# An antibody Fv against an Lrp/AsnC ligand-binding domain

The target is an Lrp/AsnC ligand binding domain-containing protein from Asanoa.

Target: MSGEVEAVVLVWLNHTKDAPCLEAYLARRPEVVDAWWVAADSDAVVRVRCQDMAALDGLVRGLRHHAGAGRTLTHLVLRPFDLHRSRSWHEPLGSHPVTTHVVATAAALH

Starting Fv, with heavy (HC) and light (LC) chains each numbered sequentially: VH: QVQLKQSGPGLVQPSQSLSITCTVSGFSLTDYDVHWVRQSPGKGLEWLGVIEYGGNKYYNTPFTSRLSINKDNSKSQVFFKMNSLQSNDTAIYYCARFSFTFTKESQYWGQGTLVTVSA VL: DILLTQSPVILSVSPGERVSFSCRASQSIKVYLHWYQQRTNGSPRLLIKYAEFLADGIPSRFSGSGSGTDFTLSINSVESEDIADYYCQQGKSDRFTFGAGTKLELK

This is the structural model for those sequences.
Amino acid sequence: MSGEVEAVVLVWLNHTKDAPCLEAYLARRPEVVDAWWVAADSDAVVRVRCQDMAALDGLVRGLRHHAGAGRTLTHLVLRPFDLHRSRSWHEPLGSHPVTTHVVATAAALH
Amino acid sequence: QVQLKQSGPGLVQPSQSLSITCTVSGFSLTDYDVHWVRQSPGKGLEWLGVIEYGGNKYYNTPFTSRLSINKDNSKSQVFFKMNSLQSNDTAIYYCARFSFTFTKESQYWGQGTLVTVSA
Amino acid sequence: DILLTQSPVILSVSPGERVSFSCRASQSIKVYLHWYQQRTNGSPRLLIKYAEFLADGIPSRFSGSGSGTDFTLSINSVESEDIADYYCQQGKSDRFTFGAGTKLELK
């Protein structure tokens, strides 16, 4: 029951032309919770929730073999912050950018 | 050096089952998906299904009730089975490793298996 | 299911002519369309990826264009080795779809 794994995977494409391939791959994977093209040395950040470590390994291998990823860097999520954010009305978050703090910046600190 | 070699019967009686084995070399079935496509004079190329490297399978909707794709990673073999064949199932059947990436650009197709369903 | 309609069914041309093949999708497939060539007695060969990008080893006389629902494959100067059947294939979903093909023949 508690074997579920959440991770943030940084993705570097081998070739910029592989962008559609990455997008198609991620769209087919139920483990993918969110994904973003980013302005960093990596090309994309992918947030995933997998049933176990074997499933996470399978997703990372699939990124490399089928989605055009030349390099990946996986950050396991140990525990999310509880940010206790208060909202006075029902969102969407479009009216001003609410900062979504992803673990992706930890790889860039290397 | 990547090869997909197909074996299986060429003549099948109506209502019988078709079995084709695709034996791969030059790559591991734990790393790559294998697709099945057939080609007939009336319908051209028709995608039948896939077995993914992780073992998940997806079948084209018209075939979900009679198609089964399995594999043995250690023997480098993919097994295609289709039940209840009729004359309109006469076709050349291919196994293939698709790629659409720019770094692993080549696609590899088996030699094809001509399957004739006798009238 | 996504239906791909190719036209025309047959193209007859002389060597050196420019030719275009049409593929129309029943709903938007963005750029997730690929083109294949199949010569007589041969396996299908990938020509164009993602509507516009040449596959490895494909001569520059081939080109592709389009997005959404309307796609075109072009050969700017047909050579005798280009005589084949041409298929489009959508890769947007995990259930691939092929068009019925266009036959290219010499006059």
């Amino acid at each position: 029951m508690s074997g579920e794994v959440e991770a943030v995977v940084l993705v570097w494409l081998n070739h910029t032309k592989d962008a559609p391939c990455l997008e198609a791959y991620l769209a087919r994977r139920p483990e993918v919770v969110d994904a973003w093209w980013v302005a960093a040395d990596s090309d994309a950040v992918v947030r995933v929730r997998c049933q176990d470590m074997a499933a996470l390994d399978g997703l990372v291998r699939g990124l490399r073999h089928h989605a055009g990823a030349g390099r990946t860097l996986t950050h396991l999520v140990l525990r999310p912050f509880d940010l206790h954010r208060s909202r006075s009305w029902h969102e969407p978050l479009g009216s001003h950018p609410v900062t979504t703090h992803v673990v992706a910046t930890a790889a860039a600190l290397h | 050096q990547v090869q997909l070699k197909q074996s299986g019967p060429g003549l099948v009686q109506p209502s019988q089952s078709l079995s084709i084995t695709c034996t791969v070399s030059g790559f591991s079935l734990t790393d790559y998906d294998v697709h099945w496509v057939r080609q007939s004079p009336g319908k051209g190329l028709e995608w039948l299904g896939v077995i993914e490297y992780g073992g998940n399978k997806y079948y084209n909707t018209p075939f979900t009730s009679r198609l089964s794709i399995n594999k043995d990673n250690s023997k480098s073999q993919v097994f295609f089975k289709m039940n209840s064949l009729q004359s309109n199932d006469t076709a050349i059947y291919y196994c293939a490793r698709f790629s659409f990436t720019f770094t692993k650009e080549s696609q590899y197709w088996g030699q094809g298996t001509l399957v004739t369903v006798s009238a | 299911d996504i239906l791909l309609t190719q036209s025309p069914v047959i193209l007859s041309v002389s060597p050196g002519e420019r030719v275009s093949f049409s593929c129309r999708a029943s709903q938007s497939i963005k750029v997730y369309l690929h083109w294949y060539q199949q010569r007589t007695n041969g396996s299908p060969r990938l020509l164009i990826k993602y509507a516009e990008f040449l596959a490895d080893g494909i001569p520059s006389r081939f080109s592709g264009s389009g997005s959404g629902t309307d796609f075109t494959l072009s050969i700017n100067s047909v050579e005798s080795e280009d005589i084949a059947d041409y298929y489009c294939q959508q890769g947007k979903s995990d259930r691939f779809t092929f068009g019925a093909g266009t036959k290219l023949e010499l006059k």

All structures and binding outcomes here are computational estimates, and none has been measured.

## CDR-L3 and its neighbouring loops

Were the binder to take on LC D94->N, the predicted result would be better binding. In CDR-L3, the aspartate only rests against target R28, whereas asparagine adds a hydrogen bond. The neutral amide seems to suit this arginine better than an acid that forms no salt bridge. This mutant becomes the parent, the design that receives further edits.

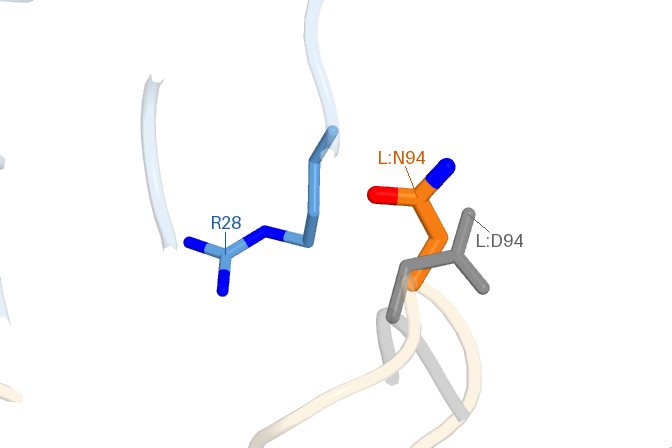
LC D94->N beside target R28, with the old side chain gray, the new one orange and target residues blue. The close-ups each come from a single predicted structure, whose polar contacts are dashed; the text follows the consensus of the predictions, so the two can differ.

With HC F102->W + LC Y50->S + LC G91->V, the binder is predicted to grip the target far worse. In the parent, HC F102 lies against target H15, K17 and D18, LC Y50 covers target P20 and C21, and LC G91 makes a backbone hydrogen bond to target R28. The mutant has no reliable modelled placement, so no single edit can be blamed. The parent stays.

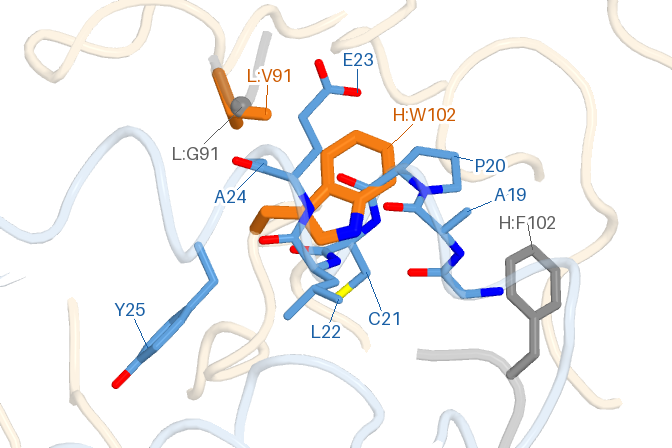
HC F102->W and LC G91->V, overlaid on the parent's pose, with target D18 through Y25.

## CDR-H1 and the light-chain aromatics

Adding HC D31->W should make binding weaker. The CDR-H1 aspartate forms a salt bridge with target R61. Tryptophan keeps the contacts with target H65 and H66 but can only lean on the arginine, and nearby HC D33 loses its packing. Bulk appears to be a poor substitute for the charge pair, and the edit is dropped.

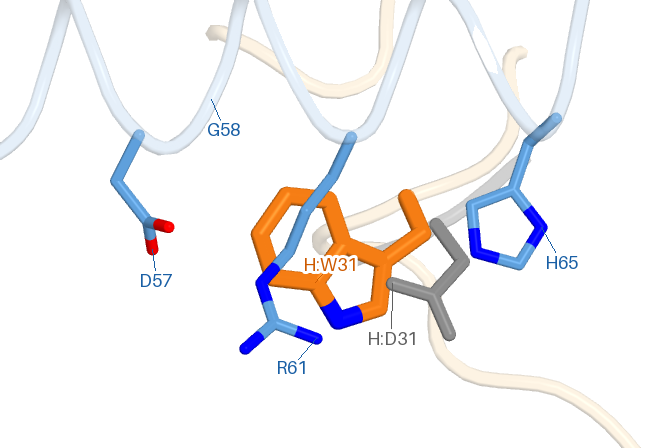
HC D31->W with target D57, G58, R61 and H65.

The HC D31->E + LC Y32->Q + LC N94->H form is predicted to grip less tightly. Glutamate keeps the charge yet loses the bridge to target R61, suggesting that length matters too. LC Q32 reaches the backbone of target P20 but gives up tyrosine's packing on target P20 and A24 and its hydrogen bond to E23. LC H94 still engages target R28, now bonding to its backbone. None is kept.

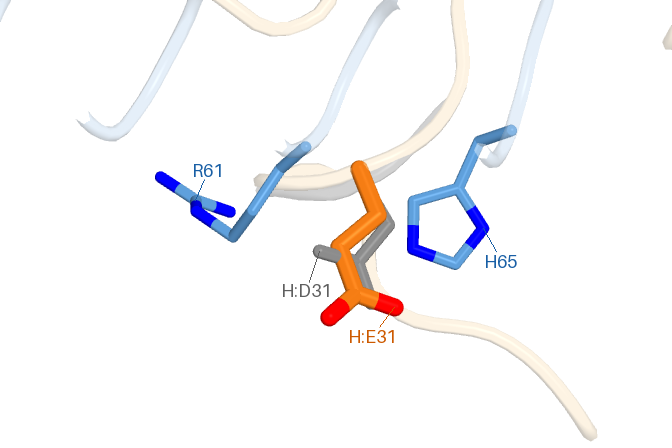
HC D31->E with target R61 and H65.

Were the binder to take on HC D33->S + LC Y32->F + LC Y50->W, a large loss of binding would be expected. These edits alter the residues meeting target H66 and the helix face from P20 to A24. No trustworthy complex emerges to show which is responsible, and the parent stands.

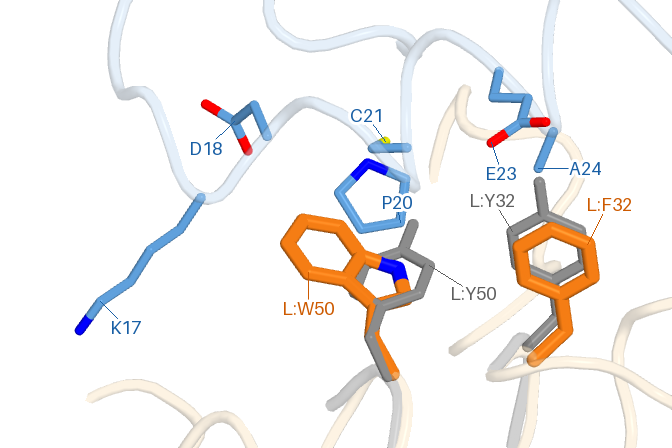
LC Y32->F and LC Y50->W, overlaid on the parent's pose, near target K17, P20, C21, E23 and A24.

## CDR-H3 and the flanking target helices

With HC F102->Y + LC Y32->F + LC F53->Q, the binder is predicted to grip better. HC Y102 still lies against target H15 and K17, with its backbone bonded to D18. LC F32 loses the hydroxyl's bond to target E23 but packs along P20, E23 and A24. LC Q53 replaces ring packing on target K17 with a hydrogen bond to its backbone, plausibly a better fit for this polar spot. The credit cannot be divided, and all three pass into the new parent.

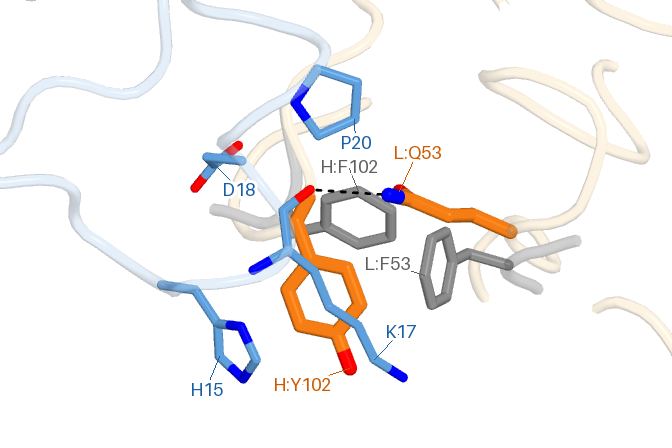
HC F102->Y and LC F53->Q with target H15, K17, D18 and P20.

Adding HC Y32->N + HC Y53->M + LC N94->E should weaken binding. HC N32 only grazes target H66, where tyrosine packs against both H65 and H66 and hydrogen-bonds to H65. In CDR-H2, HC M53 shifts to target R61 and H65, abandoning tyrosine's seat on G58, G62 and H66 and its bonds to Y25 and G58. LC E94 merely rests on target R28. The lost rings may explain the decline, and the parent is retained.

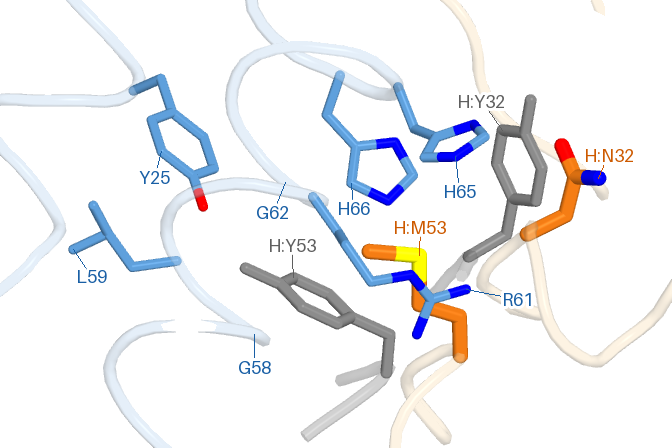
HC Y53->M and HC Y32->N near target Y25, G58, R61, G62, H65 and H66.

The HC D31->E + HC Y32->D + HC F100->M form is expected to hold less tightly. Glutamate again misses the bridge to target R61, and HC D32 keeps target H66 but lets go of H65. HC position 100 only brushes target C21 either way. New hydrogen bonds from HC K104 and LC N94 apparently fail to compensate, so the mutant is set aside.

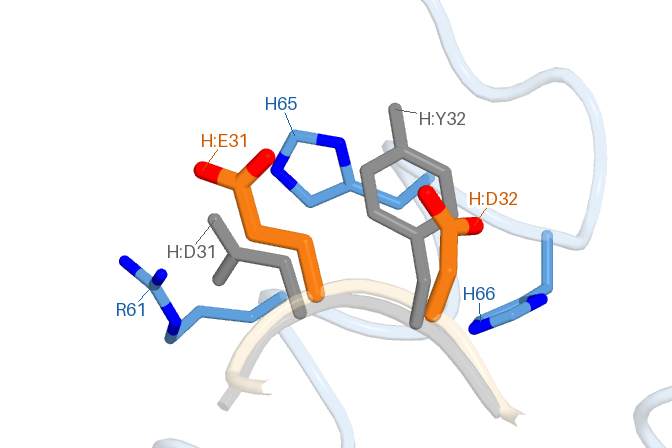
HC D31->E and HC Y32->D with target R61, H65 and H66.

Were the binder to take on HC E52->Y + HC T101->I + LC G91->A, predicted binding would fall sharply. HC Y52 forfeits glutamate's salt bridge to target R29, and LC A91 loses the backbone bond to target R28. HC I101 moves from target C21 to H66 and G68, while HC Y32 releases target H65. Losing the hold on these adjacent arginines is a plausible cause, though not an isolated one. The parent stays.

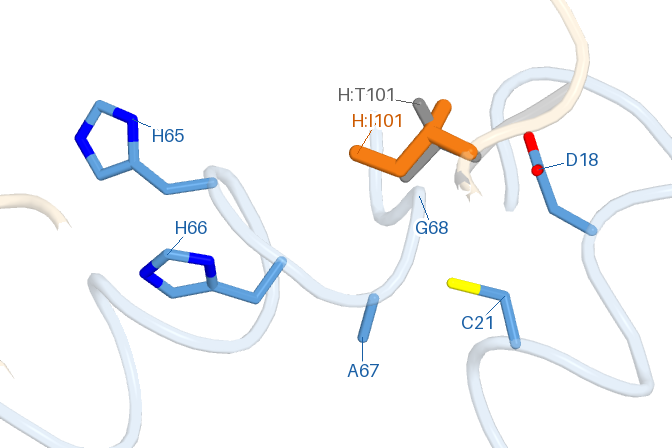
HC T101->I near target C21, H66, A67 and G68.

## CDR-H2 and the target's G58–H66 helix

With HC Y53->F + LC V31->T + LC G91->V, the modelled grip improves. HC F53 gives up tyrosine's hydrogen bonds but lies across target G58, R61, G62 and H66, where the glycines leave room for a flat ring. LC T31, like valine, just skims target P20. LC V91 keeps the backbone bond to target R28, which gains contacts from LC N94 and LC F96. Although HC Y32 leaves target H65 and LC K30 loses its salt bridge to target E23, the three edits together make the new parent.

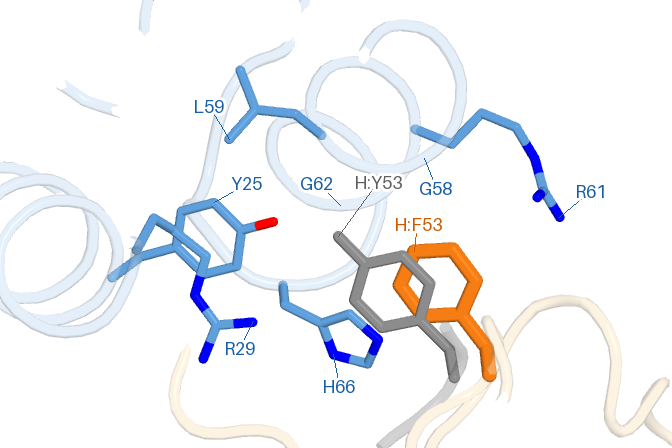
HC Y53->F near target Y25, G58, R61, G62 and H66.

Adding HC F53->H + HC Y102->K + HC T103->N should leave binding about the same. HC H53 covers less of the helix but hydrogen-bonds to the backbone of target G58. HC K102 loses target K17 while keeping H15 and the backbone bond to D18, and HC N103 settles against target N14. Gains and losses may cancel, and the parent is unchanged.

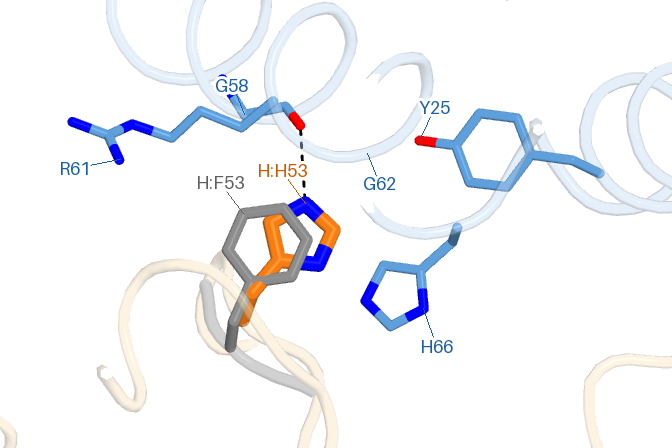
HC F53->H with target Y25, G58, R61, G62 and H66.

The HC D33->H + HC F53->L + LC S93->N form is predicted to grip far less tightly. HC H33 packs and bonds with target H66, which aspartate only grazes. HC L53 keeps target G58 and R61 but loses G62 and H66, and LC N93 stays as marginal to target R28 as serine. Losing either the ring or the aspartate could be responsible, and the mutant is discarded.

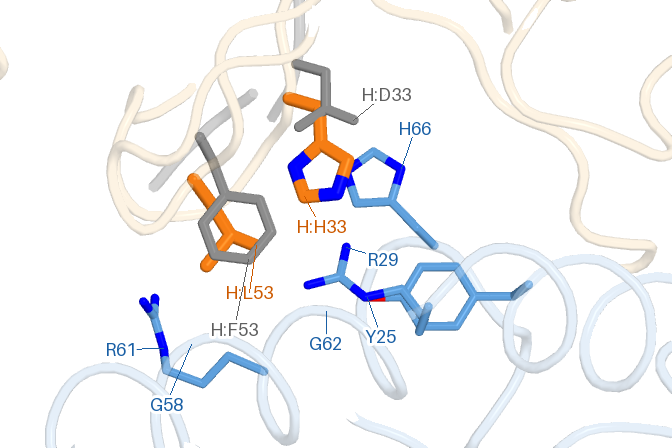
HC F53->L and HC D33->H near target G58, R61, G62 and H66.

## Positions with little direct contact

Were the binder to take on LC A55->V, little change in binding would be expected. Neither side chain at this CDR-L2 position touches the target steadily, so the extra bulk probably goes unnoticed. The parent keeps alanine.

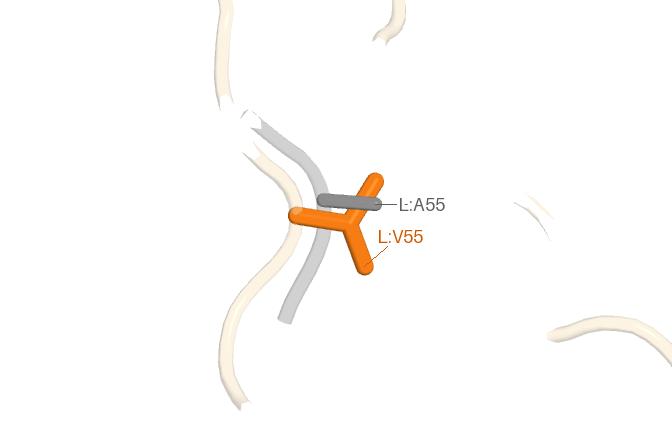
LC A55->V, with no target residue close enough to draw.

With HC T103->E, the predicted grip is about the same. Threonine skims target N14, H15 and D18, while glutamate rests on N14 without a charge pair. This edge of CDR-H3 seems tolerant of polar side chains, and the edit is not carried forward.

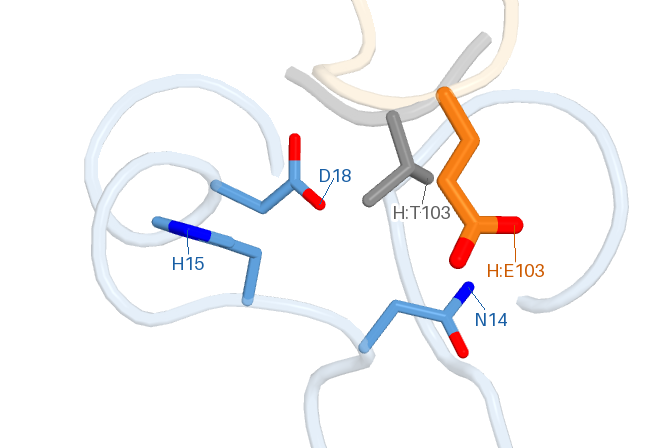
HC T103->E with target N14, H15 and D18.

Adding HC D33->T should make binding much weaker. Threonine packs on target H66 more than aspartate does, but HC D31 loses its backbone bond to that histidine. The contacts hardly explain so large a drop. Since every mutant replacing HC D33 fares badly, the aspartate may support the loop's shape or local charge. It stays.

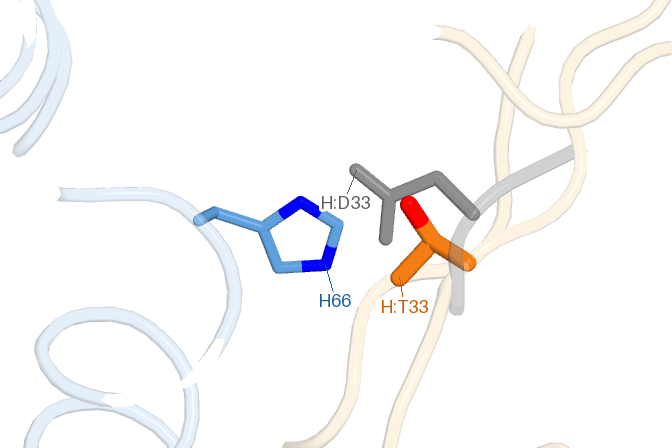
HC D33->T beside target H66.

## The whole interface

The best design carries HC Y53->F + HC F102->Y + LC V31->T + LC Y32->F + LC F53->Q + LC G91->V + LC D94->N. It is predicted to bind far better than the start, with a confidently modelled interface.

Final Fv: VH: QVQLKQSGPGLVQPSQSLSITCTVSGFSLTDYDVHWVRQSPGKGLEWLGVIEFGGNKYYNTPFTSRLSINKDNSKSQVFFKMNSLQSNDTAIYYCARFSFTYTKESQYWGQGTLVTVSA VL: DILLTQSPVILSVSPGERVSFSCRASQSIKTFLHWYQQRTNGSPRLLIKYAEQLADGIPSRFSGSGSGTDFTLSINSVESEDIADYYCQQVKSNRFTFGAGTKLELK

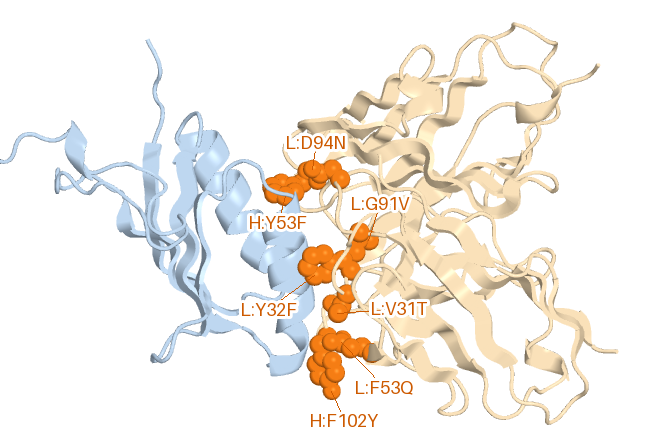
The final complex, with the target pale blue, the binder pale orange and side chains that differ from the start as orange spheres.

The predictions favor a distinct partner for each of the target's key arginines: a short acid at HC 31 for R61, glutamate at HC 52 for R29, and a neutral amide at LC 94 for R28, supported by LC V91 and LC F96. They favor flat rings on the target's helix faces, with HC F53 over G58 and G62, LC F32 over E23 and A24, and LC Y50 over P20 and C21. Near target H15 to D18, HC Y102 and the polar LC Q53 fit well, though support for these and for the rings comes from combined edits.

The changes to avoid are replacing HC D33, lengthening or enlarging HC D31 and, less certainly, removing HC E52, shrinking HC Y32 or putting a non-aromatic side chain at HC 53. The edits tried at LC 55 and HC 103 offer little predicted gain.